Target, fatty acid-binding protein 10-A (liver basic-like) from Clupeidae, possibly a single domain: MAFNGAWQMYSQENHEEFFKVLSVPDTLVRIMRDVKPVTEIEQNGEDFVVTVKTPLRSTSNSFTLGRESIMNTMDGKKLKCMARMEDGKLICTTDKFTHVREVQGEEMVETMTAGATSLIRRSKKI

Starting nanobody: QVQLVESGGGLVQVGGSLRLSCVVSGSDISLYSMGWYRQAPGKRREMVADIFRRGVTDYAGSVKGRFTISRDNAKKTSYLQMNNVKPEDTGVYYCRLLTYPPYWGQGTQVTVSS

Folding the sequences together gives this model.
């Protein structure tokens, strides 16, 4: 279960542009600019619970590989999401963006893509 | 104030068993995952075992099959059962409550002697 763990973000790139493309309110983008979330991933077979923890709030989403689910976003929106595993990468696709998670050892890289804009987030296992 | 207190450490012979406990005060532990970590002299702190809110467990490869993590939410306690211990299991064992930021205990020493 390579994804199981608590993942402390230590860097991210292009996050403000990405969130603007997704119409996240400027006030929330500003509040979260310097926040380094901890992402807890609990995997049991094909079932996942992903909890993103911040000082402002914690957002928890449950999904199953190969099945549609509802994703609750940090800004309070709900999106349909389809999750799959491809070449060891956890891929969650919505009509707004694609979120790819990849683990190598104690490092996790997340790439979120909306059109031509990509956010890259790097976390270490804690 | 959240506090984590580890206990049950000590001297144990190679191949023996030891049970560590971590009692938490000031928090409802059912809301959070818990873990056990260890640090040998001159080494970085490393994960030993995690137990998540819904009871899923994860283990370092070096302890899998020998150690068992559990939790009793009513007693606000996490346990680490250490069986068939080896010299490389020697170190200070820390309990973690995964809040934001995480809380850590002060640690309990485990020394494996031949």
């Amino acid at each position: 279960m390579a994804f199981n763990g608590a993942w402390q973000m230590y860097s991210q790139e292009n996050h403000e542009e990405f969130f603007k493309v997704l119409s996240v309110p400027d006030t929330l983008v500003r509040i979260m600019r310097d926040v380094k979330p901890v992402t807890e991933i609990e995997q049991n077979g094909e079932d996942f619970v992903v909890t993103v923890k911040t000082p402002l709030r914690s957002t928890s989403n449950s999904f199953t590989l190969g099945r549609e689910s509802i994703m609750n976003t940090m800004d309070g929106k709900k999106l349909k999401c389809m999750a799959r595993m491809e070449d060891g990468k956890l891929i969650c696709t919505t009509d707004k963006f694609t979120h790819v998670r990849e683990v190598q050892g104690e490092e996790m890289v997340e790439t979120m893509t909306a059109g031509a804009t990509s956010l890259i987030r790097r976390s270490k296992k804690i | 104030q959240v506090q984590l207190v580890e206990s049950g450490g000590g001297l144990v012979q190679v191949g023996g068993s030891l049970r560590l406990s971590c009692v938490v005060s000031g928090s409802d532990i059912s809301l959070y995952s818990m873990g056990w970590y260890r640090q040998a002299p001159g080494k970085r702190r490393e994960m030993v075992a995690d137990i998540f809110r819904r009871g899923v467990t994860d283990y370092a490869g070096s302890v899998k099959g020998r150690f068992t993590i559990s939790r009793d939410n009513a007693k606000k306690t996490s346990y680490l059962q250490m069986n068939n211990v080896k010299p490389e299991d020697t170190g200070v064992y820390y309990c973690r409550l995964l809040t934001y930021p995480p809380y850590w205990g002060q640690g309990t020493q485990v020394t494996v002697s031949s």

The site spanned the target's strand residues V38 to N44, neighboring strands and loops, and both ends of its chain. The nanobody approached it mainly through CDR2 and CDR3. Numbering is sequential along each chain, rather than by an antibody scheme. Nothing was made or assayed; all structures and outcomes were computed. Each variant was compared with the template, the best design up to that point.

## Variant 1

The binder received S to R at position 33 (CDR1) and F to M at position 52 (CDR2). S33 had hydrogen-bonded to target E40, and F52 had rested against N4, G5, E40 and E42. Predicted affinity fell. No reliable binding geometry emerged, so neither replacement could be singled out.

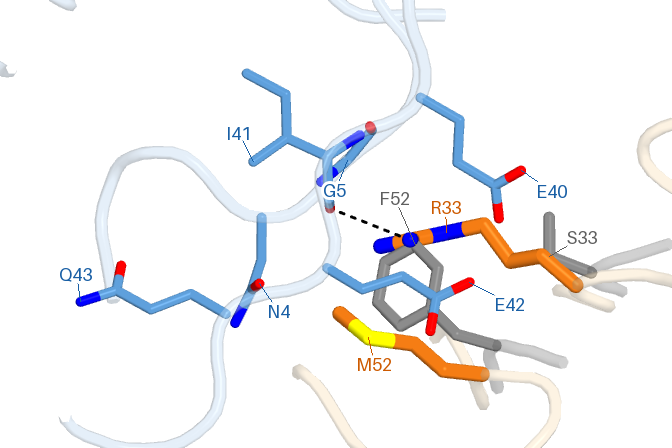
F to M at position 52 and S to R at position 33 near target N4, G5, E40 and E42, with old side chains gray, new ones orange and target residues blue. Here and below, any dashes link polar atoms that lie close in one sampled model; the description keeps to bonds found in a majority of the models.

## Variant 2

S to R at position 33 was paired with Y to T at position 100 (CDR3). Y100 had hydrogen-bonded to the target's K36 backbone and lain against P37, V38, K53, T54 and P55. The variant ranked lower, and its placement was uncertain. Threonine was probably too small for that patch, although arginine could also have crowded E40.

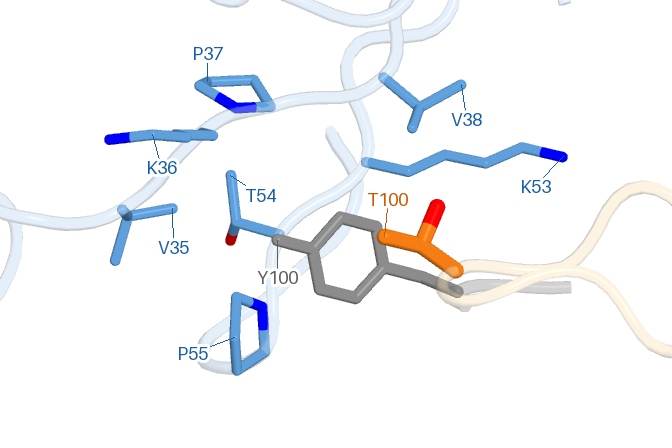
Y to T at position 100, superposed on the template, near target K36, V38, K53 and P55.

## Variant 3

R to L at position 54 replaced a CDR2 side chain lying along target E42 and V49. The calculation disfavored it and settled on no dependable complex. Short, branched leucine may have covered these residues less well.

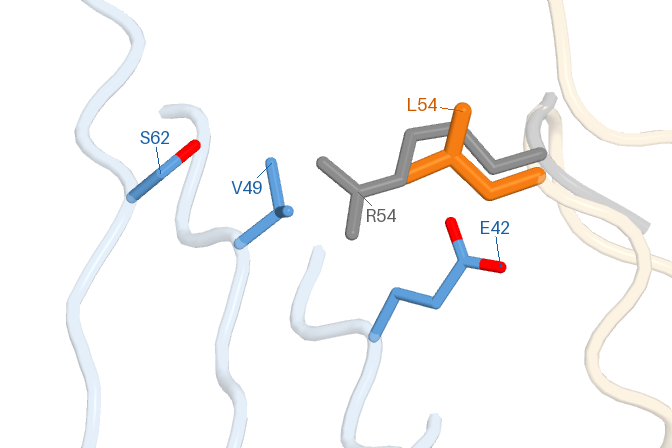
R to L at position 54 near target E42, V49 and S62.

## Variant 4

G to R at position 55 accompanied Y to R at position 100. G55 had only grazed target E42, whereas Y100 had covered the V38 patch. The pair was predicted to be deleterious, with no clear docking arrangement. R100 may have been repelled by target K53, or R55 may have strained CDR2.

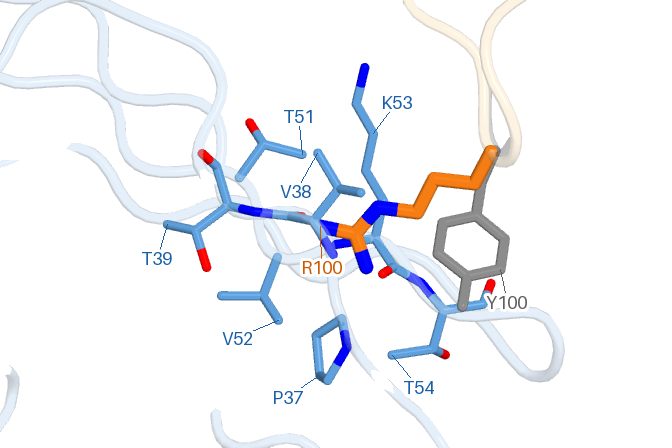
Y to R at position 100, superposed on the template, near target P37, V38, K53 and T54.

## Variant 5

V to T at position 56 came with P to T at position 101. V56 in CDR2 had leaned on target E42 and N44; P101 in CDR3 had no lasting target contact. Predicted affinity rose sharply, and this variant became the template.

T56 lay against E42 and hydrogen-bonded to it through both backbone and side chain, while T101 still made no steady contact. Binder R54 gained a hydrogen bond to target S62. Framework Y37 lost its bond to the target's I126 backbone, and binder L98 no longer pressed on E40. Threonine keeps valine's branched shape but adds a hydroxyl, which plausibly suited acidic E42. Removing the proline might also have relaxed CDR3, so the gain belonged to the pair.

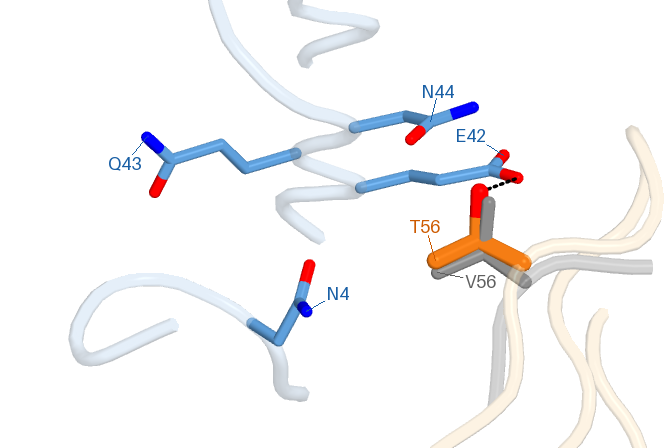
V to T at position 56 near target N4, E42, Q43 and N44.

## Variant 6

F to T at position 52 and Y to F at position 100 altered both rings, one over target N4, G5, E40 and E42, the other beside K36 and V38. The variant ranked far lower and could not be placed reliably. Loss of the ring at 52, the hydroxyl at 100, or both could have been responsible.

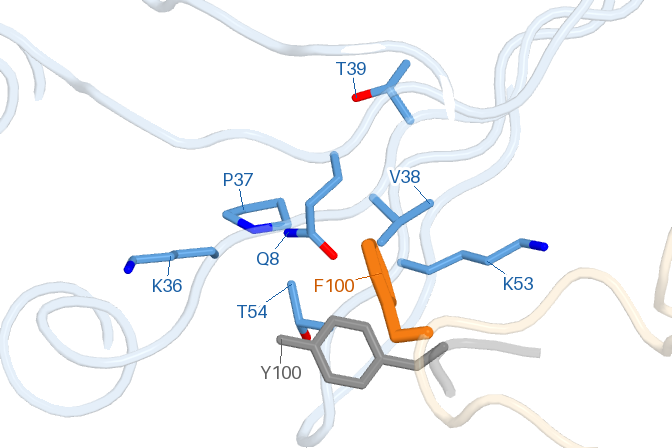
Y to F at position 100, superposed on the template, near target K36, V38 and K53.

## Variant 7

F to L at position 52 alone replaced the ring covering target G5 and its neighbors. The calculation strongly disfavored it, leaving the complex ill-defined. Hydrophobicity was apparently insufficient: glycine exposes the backbone, which a flat ring may cover better than a branched chain.

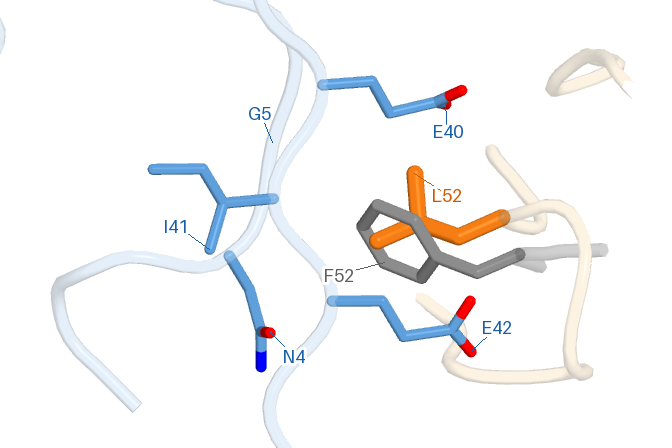
F to L at position 52 near target N4, G5, E40 and E42.

## Variant 8

R to Y at position 96 replaced the CDR3 residue that hydrogen-bonded to the backbone of target I126. Predicted affinity fell steeply, and no trustworthy pose remained. I126 ends the modelled chain, where a long, positively charged donor probably fitted better than a neutral ring.

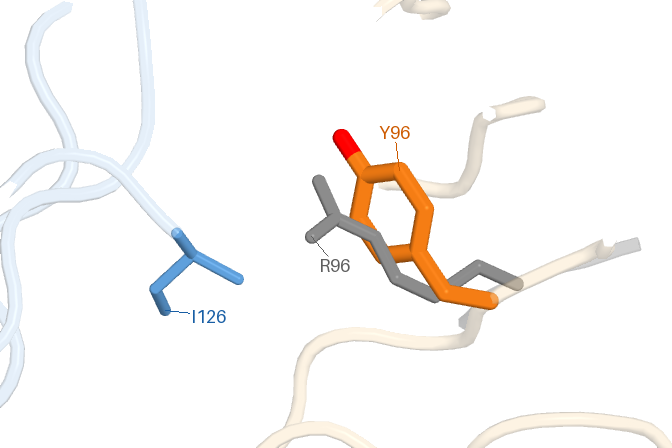
R to Y at position 96 near target I126.

## Variant 9

R to K at position 54 was combined with Y to R at position 100. R54 had contacted target E42, V49 and S62, and Y100 the surface around V38. The combination was predicted to be highly deleterious, and its orientation was unresolved. Lysine preserved the charge at 54, making R100 beside target K53 a plausible but unproven cause.

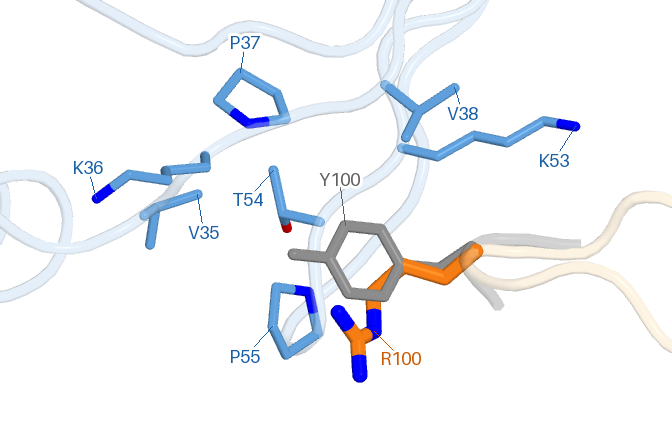
Y to R at position 100 near target K36, V38, K53 and P55.

## Variant 10

F to R at position 52 and Y to E at position 100 replaced the rings facing target E40 and E42, and K36 and K53, respectively. The variant ranked much lower, without a credible docked structure. Complementary charges apparently could not substitute for the two aromatic surfaces.

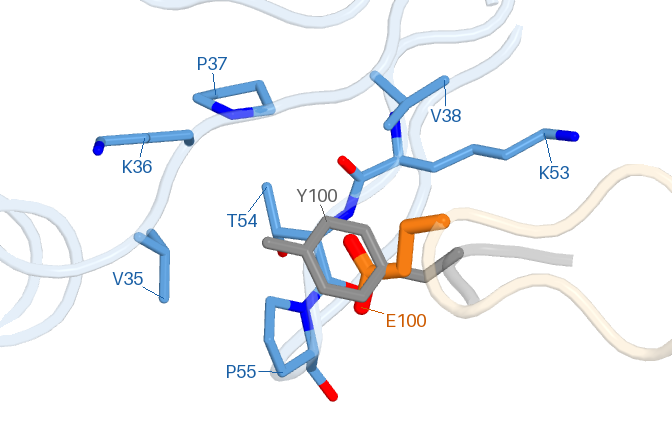
Y to E at position 100, superposed on the template, near target K36, V38 and K53.

## Variant 11

Y to P at position 100 alone replaced the side chain spanning target V38, K53, T54 and P55 and bonding to K36. It was strongly disfavored by the calculation, and the binding mode was uncertain. Proline lacks tyrosine's reach and hydroxyl, and may also have distorted CDR3.

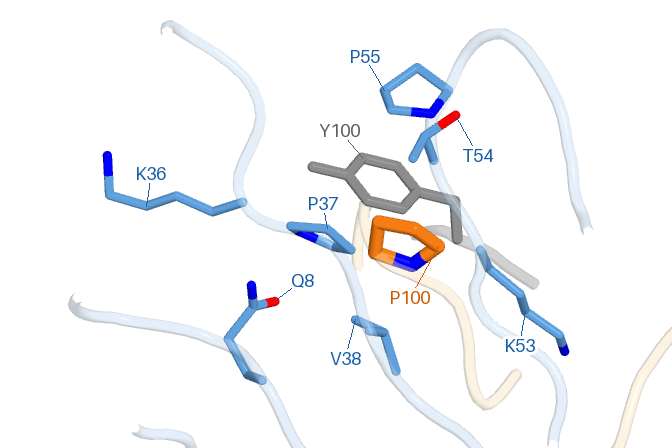
Y to P at position 100 near target K36, V38, K53 and P55.

## Variant 12

R to Y at position 54 came with R to P at position 96. The former arginine had contacted target E42, V49 and S62, the latter I126. Predicted affinity dropped greatly, with no well-defined complex. Proline could not supply arginine's hydrogen bond, but this variant did not separate the two effects.

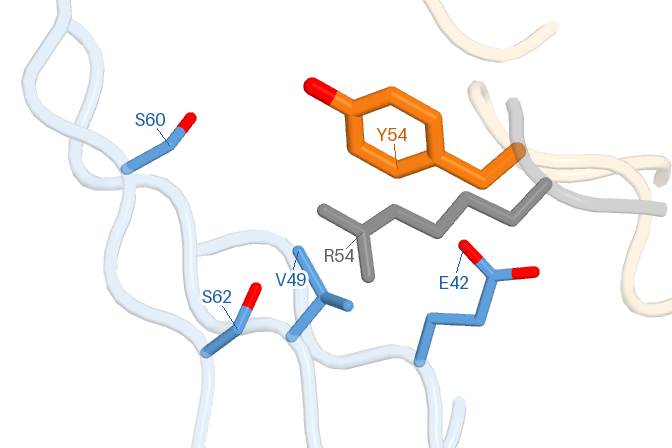
R to Y at position 54 near target E42, V49, S60 and S62.

## Variant 13

F to S at position 52 and T to S at position 56 shrank two residues touching target E42. The variant ranked far below the template and lacked a dependable orientation. Serine retained a hydroxyl at 56, so losing the ring at 52 was the likelier cause, though not an isolated one.

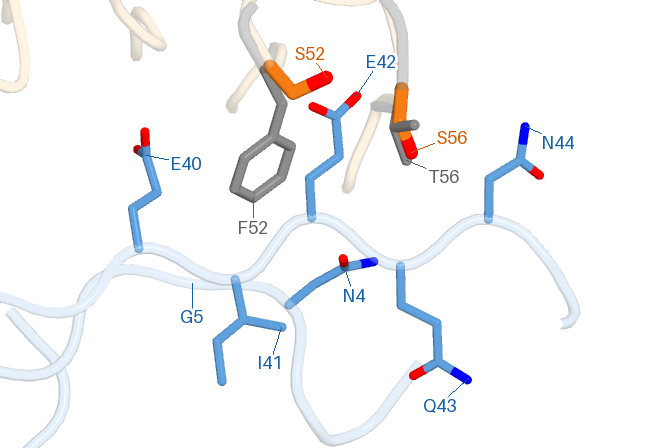
F to S at position 52 and T to S at position 56, superposed on the template, near target G5, E40, E42 and N44.

## Variant 14

F to N at position 52 and Y to Q at position 100 put amides in place of the rings over target G5 and V38. They were predicted to be severely deleterious, and docking was inconclusive. Amides can form hydrogen bonds but probably offered too little packing surface.

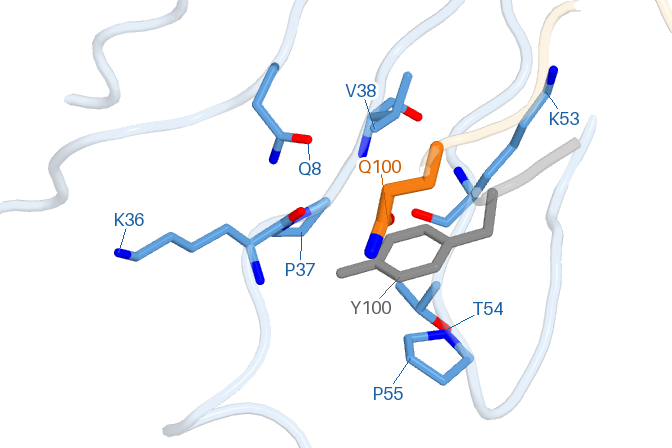
Y to Q at position 100, superposed on the template, near target K36, V38, K53 and P55.

## Variant 15

R to Y at position 96 and Y to L at position 100 changed the residues bonded to the target backbone at I126 and K36. The calculation heavily disfavored the pair and gave no firm placement. Y96 alone had already caused a large predicted loss, so leucine's effect remained unknown.

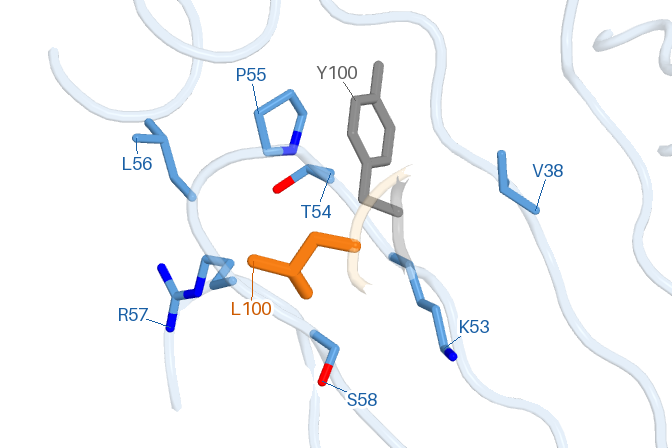
Y to L at position 100 near target V38, K53, T54 and P55.

## Variant 16

R to Y at position 54 was now made alone. R54 had lain against target E42 and V49, with a backbone hydrogen bond to E42 and another bond to S62. The replacement was predicted to be beneficial and was carried into the template.

Y54 kept the packing and the backbone bond but lost the bond to S62, and binder G55 gained a backbone hydrogen bond to E42. The broad ring may have seated the loop better along the target strand, where positive charge appeared dispensable. This also implicated P96 in the result of variant 12.

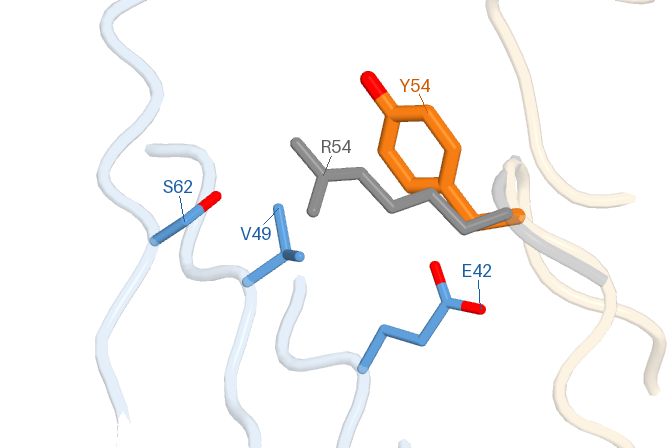
R to Y at position 54 near target E42, V49 and S62.

## Variant 17

R to D at position 53 changed a CDR2 residue that by then only brushed target E42 and S60. Predicted affinity fell sharply, and the binder had no reliable position. Such light contacts did not explain the loss, although repulsion from target E40 and E42 was plausible.

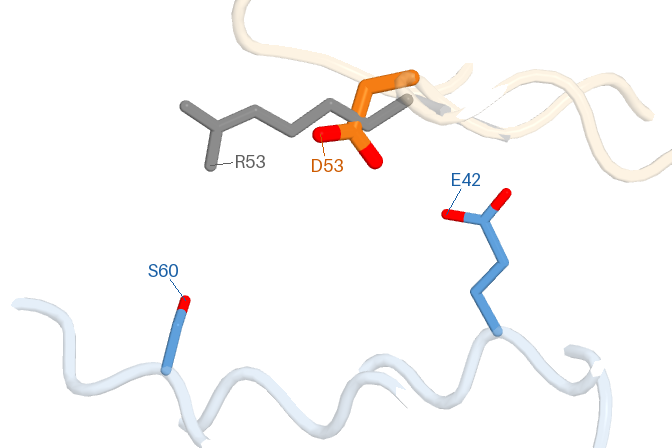
R to D at position 53, superposed on the template, near target E42 and S60.

## Variant 18

T to S at position 56 accompanied Y to Q at position 100. T56 had bonded to target E42, and Y100 to K36. The variant ranked far lower, and its geometry was undetermined. The missing ring may have sufficed, leaving serine's own effect unknown.

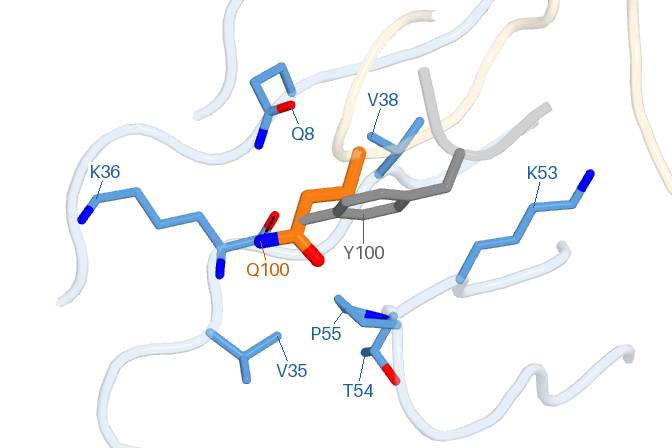
Y to Q at position 100 near target K36, V38, K53 and P55.

## Variant 19

T to N at position 56 replaced the residue that held target E42 through backbone and side chain. The calculation strongly disfavored it. N56 kept the backbone bond and the packing, but its side chain bonded to the backbone of target Q43 instead. This suggested that the partner mattered, with a hydroxyl directed at E42 worth more than polarity alone.

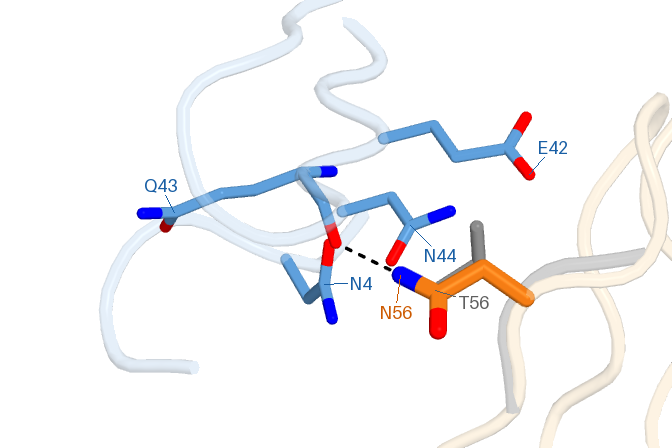
T to N at position 56 near target E42, Q43 and N44.

## Final design and site preferences

Variant 16 was the best overall, carrying R to Y at position 54, V to T at position 56 and P to T at position 101. It ranked far above the starting nanobody, and its predicted interface was of moderate confidence.

Final nanobody: QVQLVESGGGLVQVGGSLRLSCVVSGSDISLYSMGWYRQAPGKRREMVADIFRYGTTDYAGSVKGRFTISRDNAKKTSYLQMNNVKPEDTGVYYCRLLTYTPYWGQGTQVTVSS

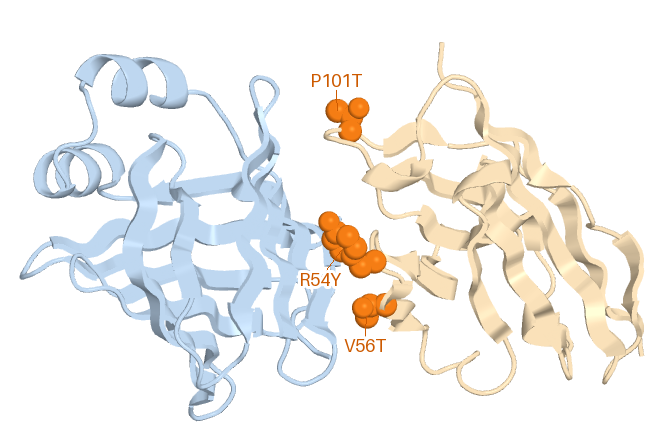
The final complex, with the target pale blue, the binder pale orange and side chains differing from the start as orange spheres.

The predictions favored an interface centered on target E42, held by backbone hydrogen bonds from binder residues 54 to 56 and by the hydroxyl of T56. They favored aromatic rings at binder positions 52, over G5, and 54, over E42 and V49. In CDR3, they favored R96 reaching I126 and Y100 covering V38 and P55 while bonding to K36. Small, polar S33 retained its bond to E40, though it was never varied alone.

The calculations argued against leucine at 52 or 54, aspartate at 53, asparagine at 56, tyrosine or proline at 96, and proline at 100. Every variant lacking F52 or Y100 ranked lower, although most carried a second replacement.